Editing a minibinder against Emiliania huxleyi poly [ADP-ribose] polymerase

Target sequence: MVRVPASSDEHDHVESDFRRSISAFFLQSRYRSGQQPQVLVEAVHRVQNRPQWRRYCLLRDELRLRERAPDDAAAMRRFERERLYHGTDEATADKIAHNNFNRSFCGKNATRLGHGSYFALHAGYSLRYAPPDGRGVRRIYACRIYVTYKDSQAYPEYLISFRLDK

Starting binder: MKIRDIKSKLGRLRVIEYENEETGRYTYHVYQIDDDGDDDDDEELLIAANLPLEELEKIIEDLQ

Co-folded model of the target and the binder:
């Protein structure tokens, strides 16, 4: 993983999307206005795993052809989304960075996500799966996901390390 | 595979249920439907993917 410079447009874009997503959750959930925690983004890391990215792209093309999905932008937004969020603990975050979400065994199930790999558009739903470590740092992956009714796959694009402050 | 629509605070949600053949457990995707009323071309926005039943229930409960 490569740290994204805090002064970069890439960092600003990822942080801005994350903040909007988690803020929407607070507005729609149980938090009252004066009880919302502050989100302190500590770092953004880009996952650079060319073999897993190429596998994601190949599988996406295969699934698109099987489903006979149109190749236009509106149809792609139906099946592929950027910035779905997956919360994780520290140990699991390291495994995902190395192995992706995929359970690559006999190959016949290469398109299935592994156990416990849930993804949500609102990062706040993923908070319950993102416990703090010994320093209070929580971890959420911002993922690209391709989903049909019968199949799904994901690529962890960014790891967002953050704290919640009362 | 089963498909059902439910009402929510975000409008109509479409829940896709399918069986994970490896575990025998059901897995769920949830879409938000942009229903314009006059058109069969409802747009689907994926809002959650690969959920187990208990997580589906929590999301639906939060959105009721």
């Amino acid at each position: 993983m490569v740290r994204v410079p805090a002064s970069s447009d890439e960092h600003d874009h990822v942080e801005s999307d994350f903040r909007r997503s988690i803020s929407a959750f607070f507005l729609q959930s149980r938090y009252r206005s004066g009880q919302q925690p502050q989100v302190l983004v500590e770092a953004v890391h880009r996952v650079q795993n060319r073999p897993q990215w190429r596998r994601y792209c190949l599988l996406r093309d295969e699934l698109r052809l099987r489903e006979r999905a149109p190749d236009d932008a509106a149809a792609m937004r139906r099946f592929e989304r950027e910035r779905l969020y997956h919360g994780t603990d520290e140990a699991t975050a390291d495994k995902i960075a190395h192995n992706n979400f995929n359970r690559s065994f006999c190959g016949k199930n290469a398109t299935r996500l592994g156990h416990g790999s849930y993804f949500a558009l609102h990062a706040g739903y993923s908070l319950r799966y993102a416990p703090p470590d010994g320093r209070g740092v929580r971890r959420i992956y911002a993922c690209r996901i391709y989903v049909t009714y019968k199949d799904s796959q994901a690529y962890p694009e960014y790891l967002i390390s953050f704290r919640l402050d009362k | 595979m089963k498909i059902r629509d439910i009402k929510s605070k975000l409008g109509r949600l479409r829940v896709i249920e399918y069986e994970n053949e490896e575990t025998g457990r059901y897995t769920y995707h949830v879409y938000q439907i942009d229903d314009d009323g006059d058109d069969d071309d409802d747009e689907e926005l994926l809002i959650a993917a690969n959920l187990p039943l208990e997580e589906l229930e929590k999301i639906i409960e939060d959105l009721q």

All structures and binding effects described here were computed, not measured.

1. E22D, A49M and E55I together were predicted to weaken binding relative to the starting design. Binder E22 had formed salt bridges with target R103 and R112, A49 had paired its backbone with target F119, and E55 had rested against target Y118 and hydrogen-bonded to Y129. The candidate could not be placed reliably, so the responsible edit was unclear. The start remained the running best.

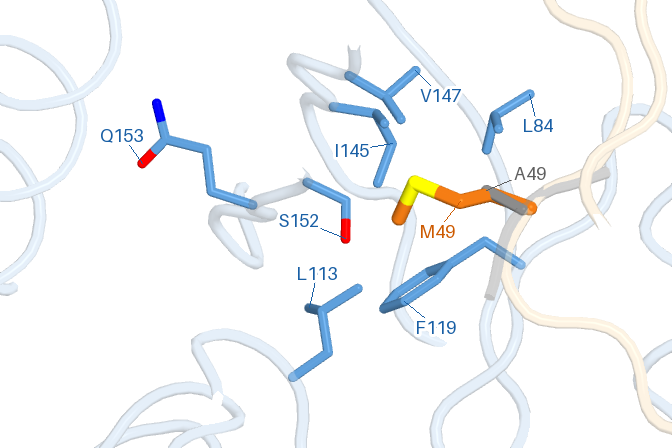
A49M near target L113, F119, I145 and V147, with the old side chain gray, the new one orange and target residues blue. Here and below, any dashes link polar atoms that lie close in one sampled model; a bond that most other predictions lack is treated as absent in the text.

2. E44I alone scored below the running best and was dropped. On the binder's fourth strand, E44 had lain against target Y149 and hydrogen-bonded to it. No dependable pose emerged, but isoleucine cannot make that side-chain bond, which suggested that the polar group mattered.

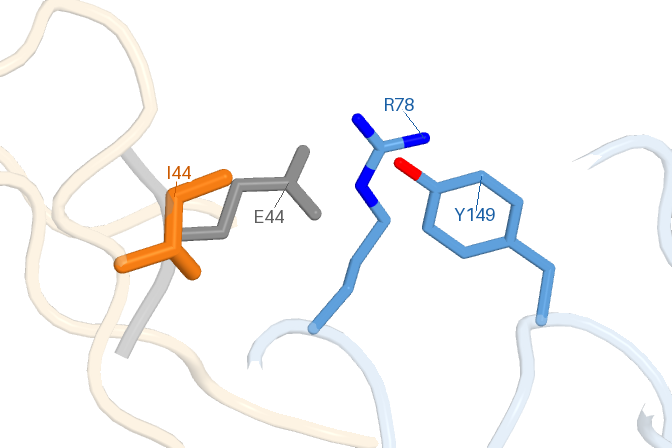
E44I with target R78 and Y149.

3. T23S with A49L was predicted to strengthen binding, and both edits were kept. In the loop after the fourth strand, L49 preserved the backbone bond to target F119 and added hydrophobic contact with L113, F119, I145 and V147. Binder R14 and Y18 also gained hydrogen bonds to target Y149, while S23 gave up threonine's contact with target H115. Better filling of the hydrophobic patch was a plausible explanation, though neither edit was tried alone.

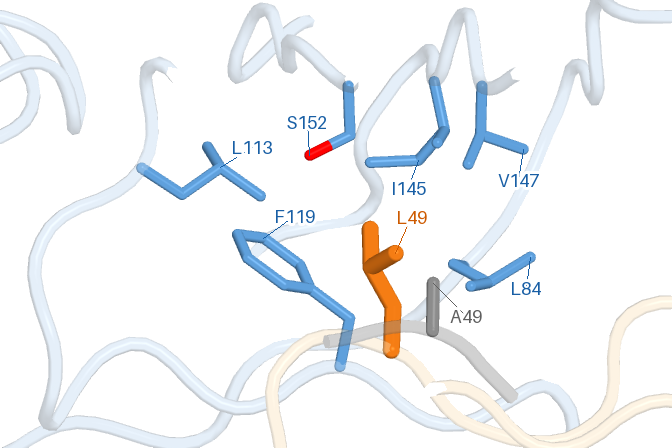
A49L among target L113, F119, I145 and V147.

4. With L46V and N50S, predicted binding was much weaker, and the pair was discarded. Binder L46 had reached from the fourth strand to target L84 and V147, while loop residue N50 had touched target L113 and hydrogen-bonded to the backbone of G114 and S117. The new pose was uncertain, but both replacements were shorter and may have failed to reach these partners.

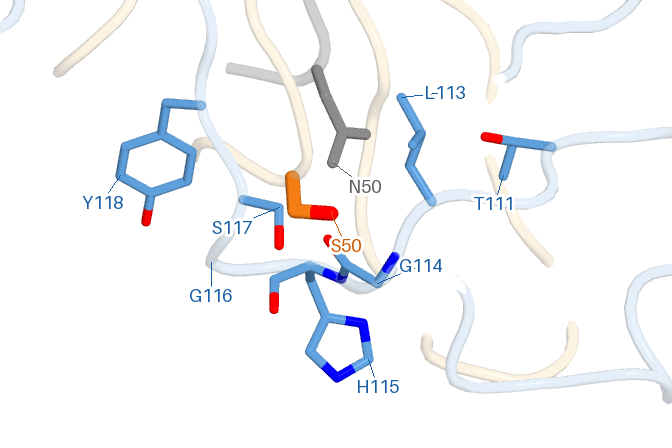
N50S, overlaid on the earlier design's pose, beside target L113, G114 and S117.

5. R14L, E44M and E55F scored far below the running best and were not retained. Binder R14 and E44 had both hydrogen-bonded to target Y149. On the binder's helix, E55 had hydrogen-bonded to target Y125 and Y129 and formed a salt bridge with R128. Each edit swapped a charged group for a nonpolar one, and with no trustworthy pose their effects could not be separated.

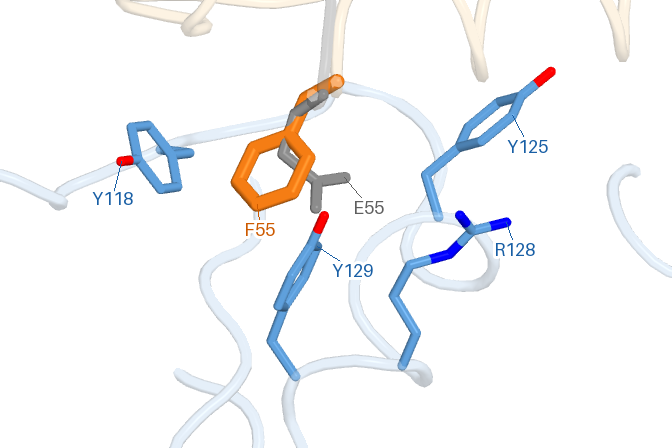
E55F with target Y118, Y125, R128 and Y129.

6. The combination of L46E and N50G was predicted to be very harmful and was set aside. The model found no convincing placement. Glutamate would have brought a charge to the hydrophobic surface of target L84 and V147, and glycine lacked the amide that binder N50 had offered the target backbone. As in candidate 4, either position could have been responsible.

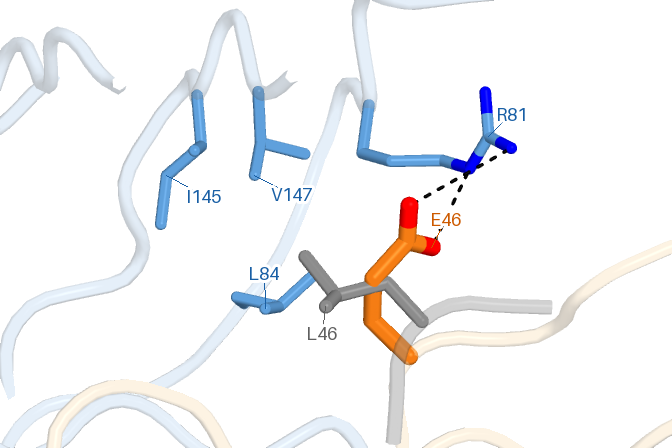
L46E with target R81, L84, I145 and V147.

7. A48K and E55F were predicted to weaken binding greatly, leaving the running best unchanged. Binder A48, on the fourth strand, had only grazed target F119 and A120, so a long, charged lysine may have fitted poorly against that strand. F55 again removed the glutamate's polar links and added bulk. The pose was too uncertain to test either idea.

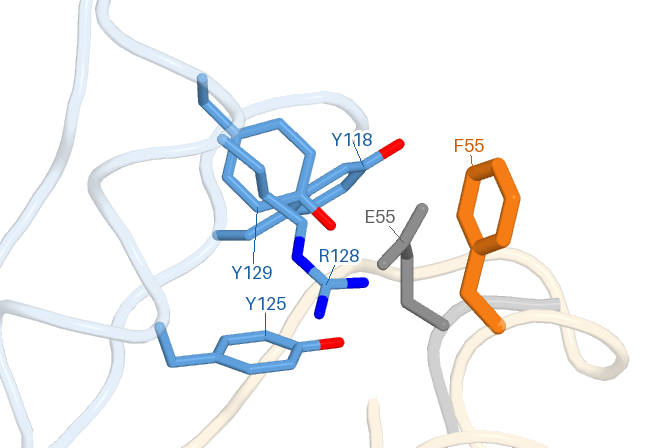
E55F, overlaid on the earlier design's pose, near target Y118, Y125, R128 and Y129.

8. E44I paired with L45Y scored far below the running best, and neither was kept. Binder E44 had hydrogen-bonded to target Y149, and its strand neighbor L45 had leaned on target L121. E44I had already been unfavorable alone. The larger tyrosine might have added crowding, but there was no reliable structure to show it.

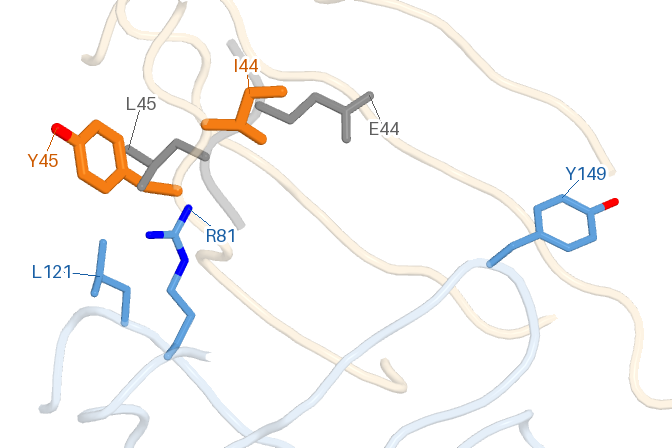
E44I and L45Y with target R81, L121 and Y149.

9. For R14T with D62L, predicted binding was weaker, so both were dropped. On the binder's helix, position 62 traded contact with target F26 for Y125. On the second strand, T14 lost arginine's hydrogen bond to target Y149, and binder I3, Y31 and E44 also lost interactions with that tyrosine. Loosening around Y149 probably outweighed whatever the leucine offered.

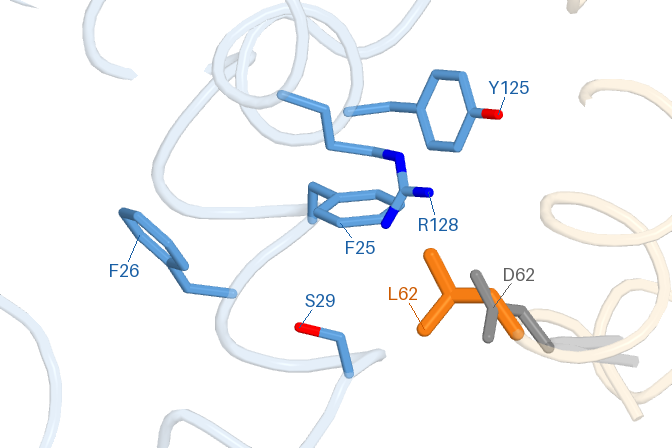
D62L near target F26, S29, Y125 and R128.

10. L51A, E55A and K58E were predicted to be helpful, and this candidate became the running best. Both alanines still touched target Y118, although A55 gave up the glutamate's polar links. Binder K58 had sat near the like charge of target R128, whereas E58 formed salt bridges with target R128 and R30 and lay against Y125. Binder D62 also gained a hydrogen bond to Y125. Turning repulsion into attraction was the likeliest benefit, though it was not isolated. Evidently E55 was dispensable in this combination.

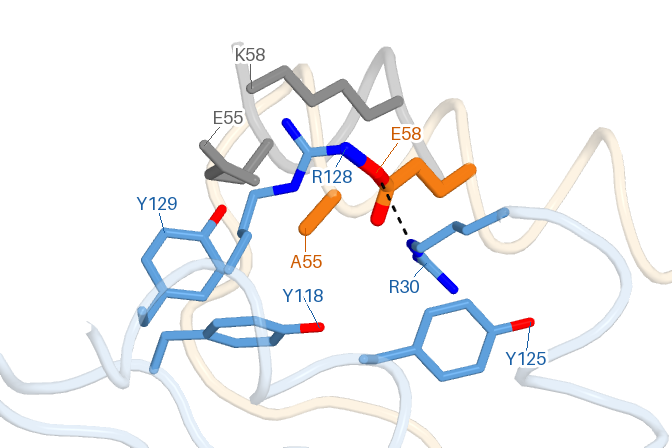
E55A and K58E with target R30, Y118, Y125, R128 and Y129.

11. L49N was predicted to be harmless, with no real gain, so leucine stayed. Asparagine kept the backbone bond to target F119 and the contacts with F119 and I145. Since a polar residue of similar size did about as well, backbone pairing and fit appeared to matter more here than hydrophobicity.

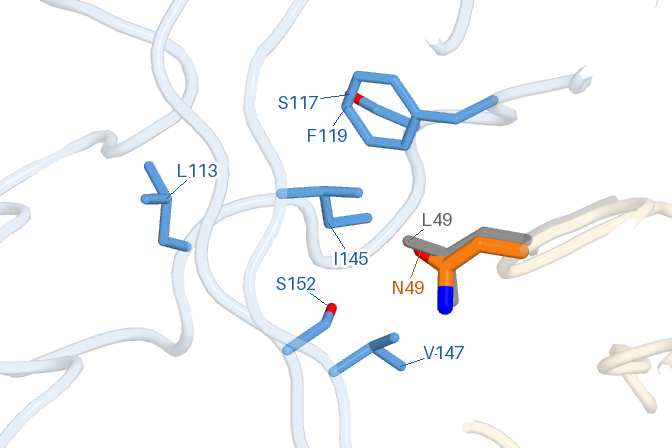
L49N with target F119, I145, V147 and S152.

12. E21A, L49Y and A55F scored far below the running best and were rejected. Binder loop position 21 made no lasting target contact before or after. Y49 kept its backbone bond but exchanged target I145 for V147 and S152, hydrogen-bonding to the serine. F55 touched target Y125 instead of Y118, and binder N50 lost contact with target G116. The large rings may have shifted the fit, and F55 had also featured in candidates 5 and 7, though never alone.

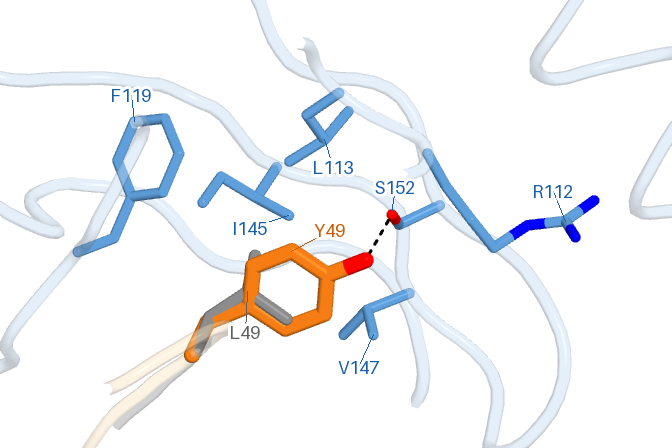
L49Y with target F119, I145, V147 and S152.

13. R14S, Y31V and L49A left predicted binding about the same and were not adopted. Binder A49 held the backbone bond to target F119 but no longer reached I145. S14, replacing an arginine that was then disengaged, hydrogen-bonded to target R77, and V31 on the third strand met target F79. These gains may have offset the smaller side chain at 49, or leucine may have contributed little.

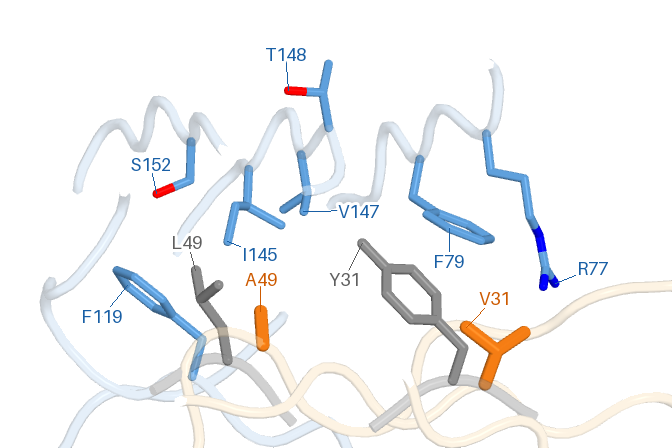
L49A and Y31V near target R77, F79, F119 and I145.

14. Y18R by itself was predicted to strengthen binding and was carried forward. Binder Y18, on the second strand, had touched target L113 and hydrogen-bonded to the backbone of Y149, while arginine only brushed Y149 and K150. Its own contacts did not explain the gain. The benefit may have been indirect, since binder R14 and E44 recovered interactions with target Y149 and E22 formed a salt bridge with target R103.

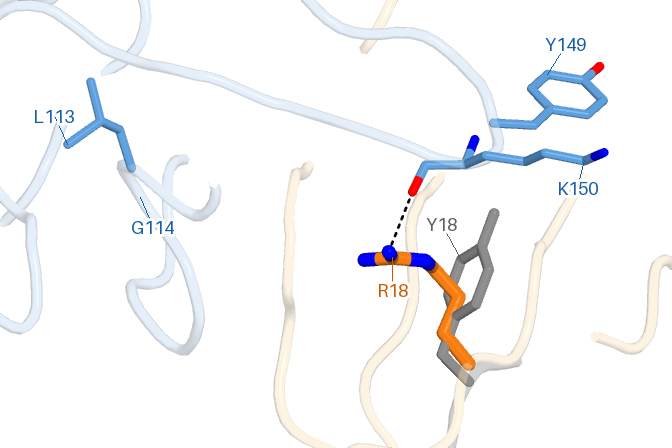
Y18R with target L113, G114, Y149 and K150.

15. E19W with H29D scored above the running best and replaced it. On the binder's third strand, H29 had only skimmed target V147 through Y149, whereas D29 formed a salt bridge with target R112. Binder R18 now bonded to the backbone of Y149 and lay against R112, a pairing of like charges that the aspartate may have eased. Position 19 had no persistent target contact either way, making H29D the likelier contributor, although E22 lost its bridge to target R103.

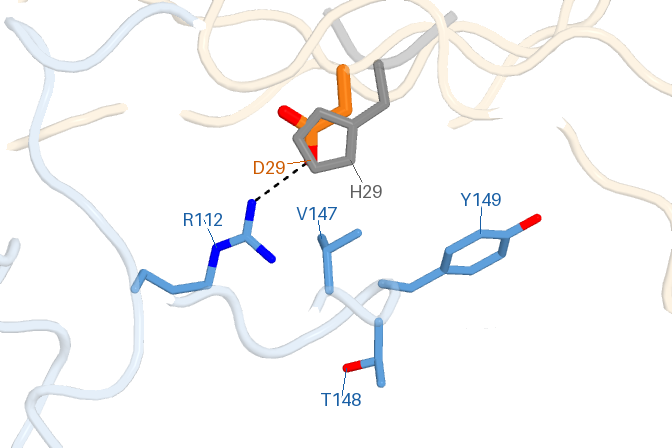
H29D with target R112, V147, T148 and Y149.

16. E43D made essentially no difference to predicted binding and was not kept. Neither acid at this binder loop position engaged the target consistently, so shortening the side chain had little to disturb.

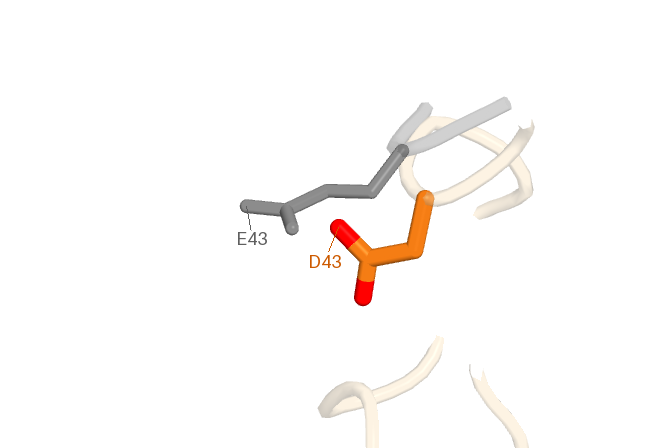
E43D, with no target residue close enough to be drawn.

17. R14Y and E58S were predicted to be harmful and were dropped. Binder Y14 lay against target Y149 but lacked arginine's hydrogen bond. S58 lost the salt bridge with target R128 and hardly reached Y125, and contacts from binder I3 and R18 also fell away. The result fitted a need for an acid at 58, though R14Y could have shared the cost.

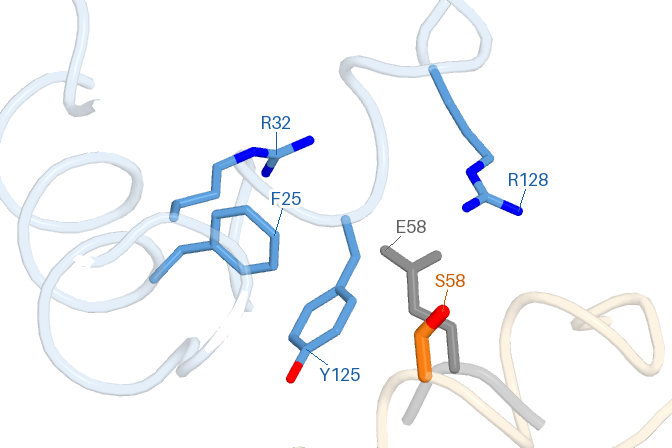
E58S near target F25, R32, Y125 and R128.

18. K9R, E22D and E43D scored about level with the running best and were left out. All were charge-preserving edits in binder loops. Positions 9 and 43 stayed clear of the target, and position 22 lost only a glancing contact with target S104.

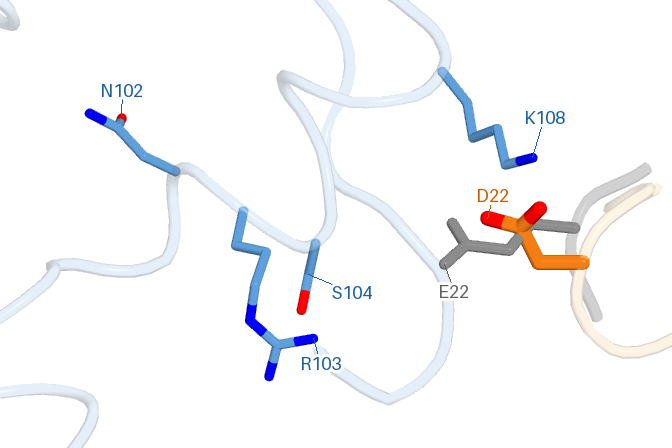
E22D near target N102, R103, S104 and K108.

The best design overall was candidate 15, carrying Y18R, E19W, T23S, H29D, A49L, L51A, E55A and K58E. Its modelled interface was confident, and its predicted binding was much stronger than the start's.

Final binder: MKIRDIKSKLGRLRVIERWNEESGRYTYDVYQIDDDGDDDDDEELLIALNAPLEALEEIIEDLQ

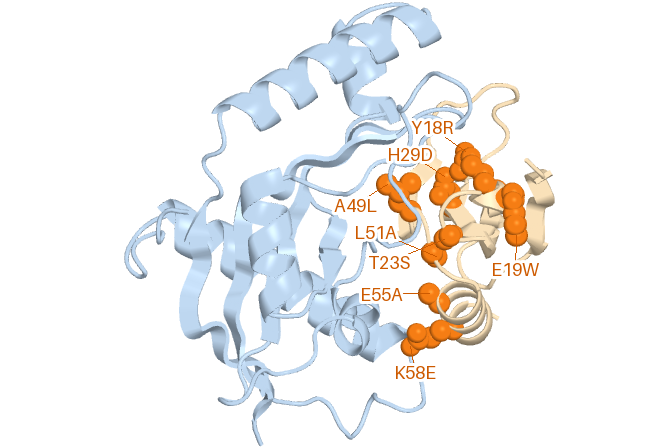
The whole final complex, with the target pale blue, the binder pale orange and side chains that differ from the start as orange spheres.

For this target, the predictions favor a binder whose backbone at I47 and L49 pairs with target L121 and F119. Position 49 accepts leucine or asparagine, and alanine in at least one combination. Beside it, they favor keeping hydrophobic L46 against target L84 and V147, and the amide of N50 against the backbone of L113, G114 and S117, although those positions were only edited together. Target Y149 is best surrounded by nonpolar contact from binder I3, I16 and Y31 and hydrogen bonds from E44, R14 and R18. Arginine was preferred to tyrosine at 18 for reasons that remain uncertain.

The predictions also favor acids facing the target's arginines, with binder D29 at R112 and E58 at R128. Alanines at 51 and 55 suffice against target Y118, while binder I59 and D62 help cover Y125. They argue against isoleucine at 44 and, from combined edits only, against a nonpolar 44 more generally, aromatic bulk at 49 or 55, changing 46 and 50 together, and lysine or serine at 58. Conservative edits in loops away from the interface offer little predicted benefit.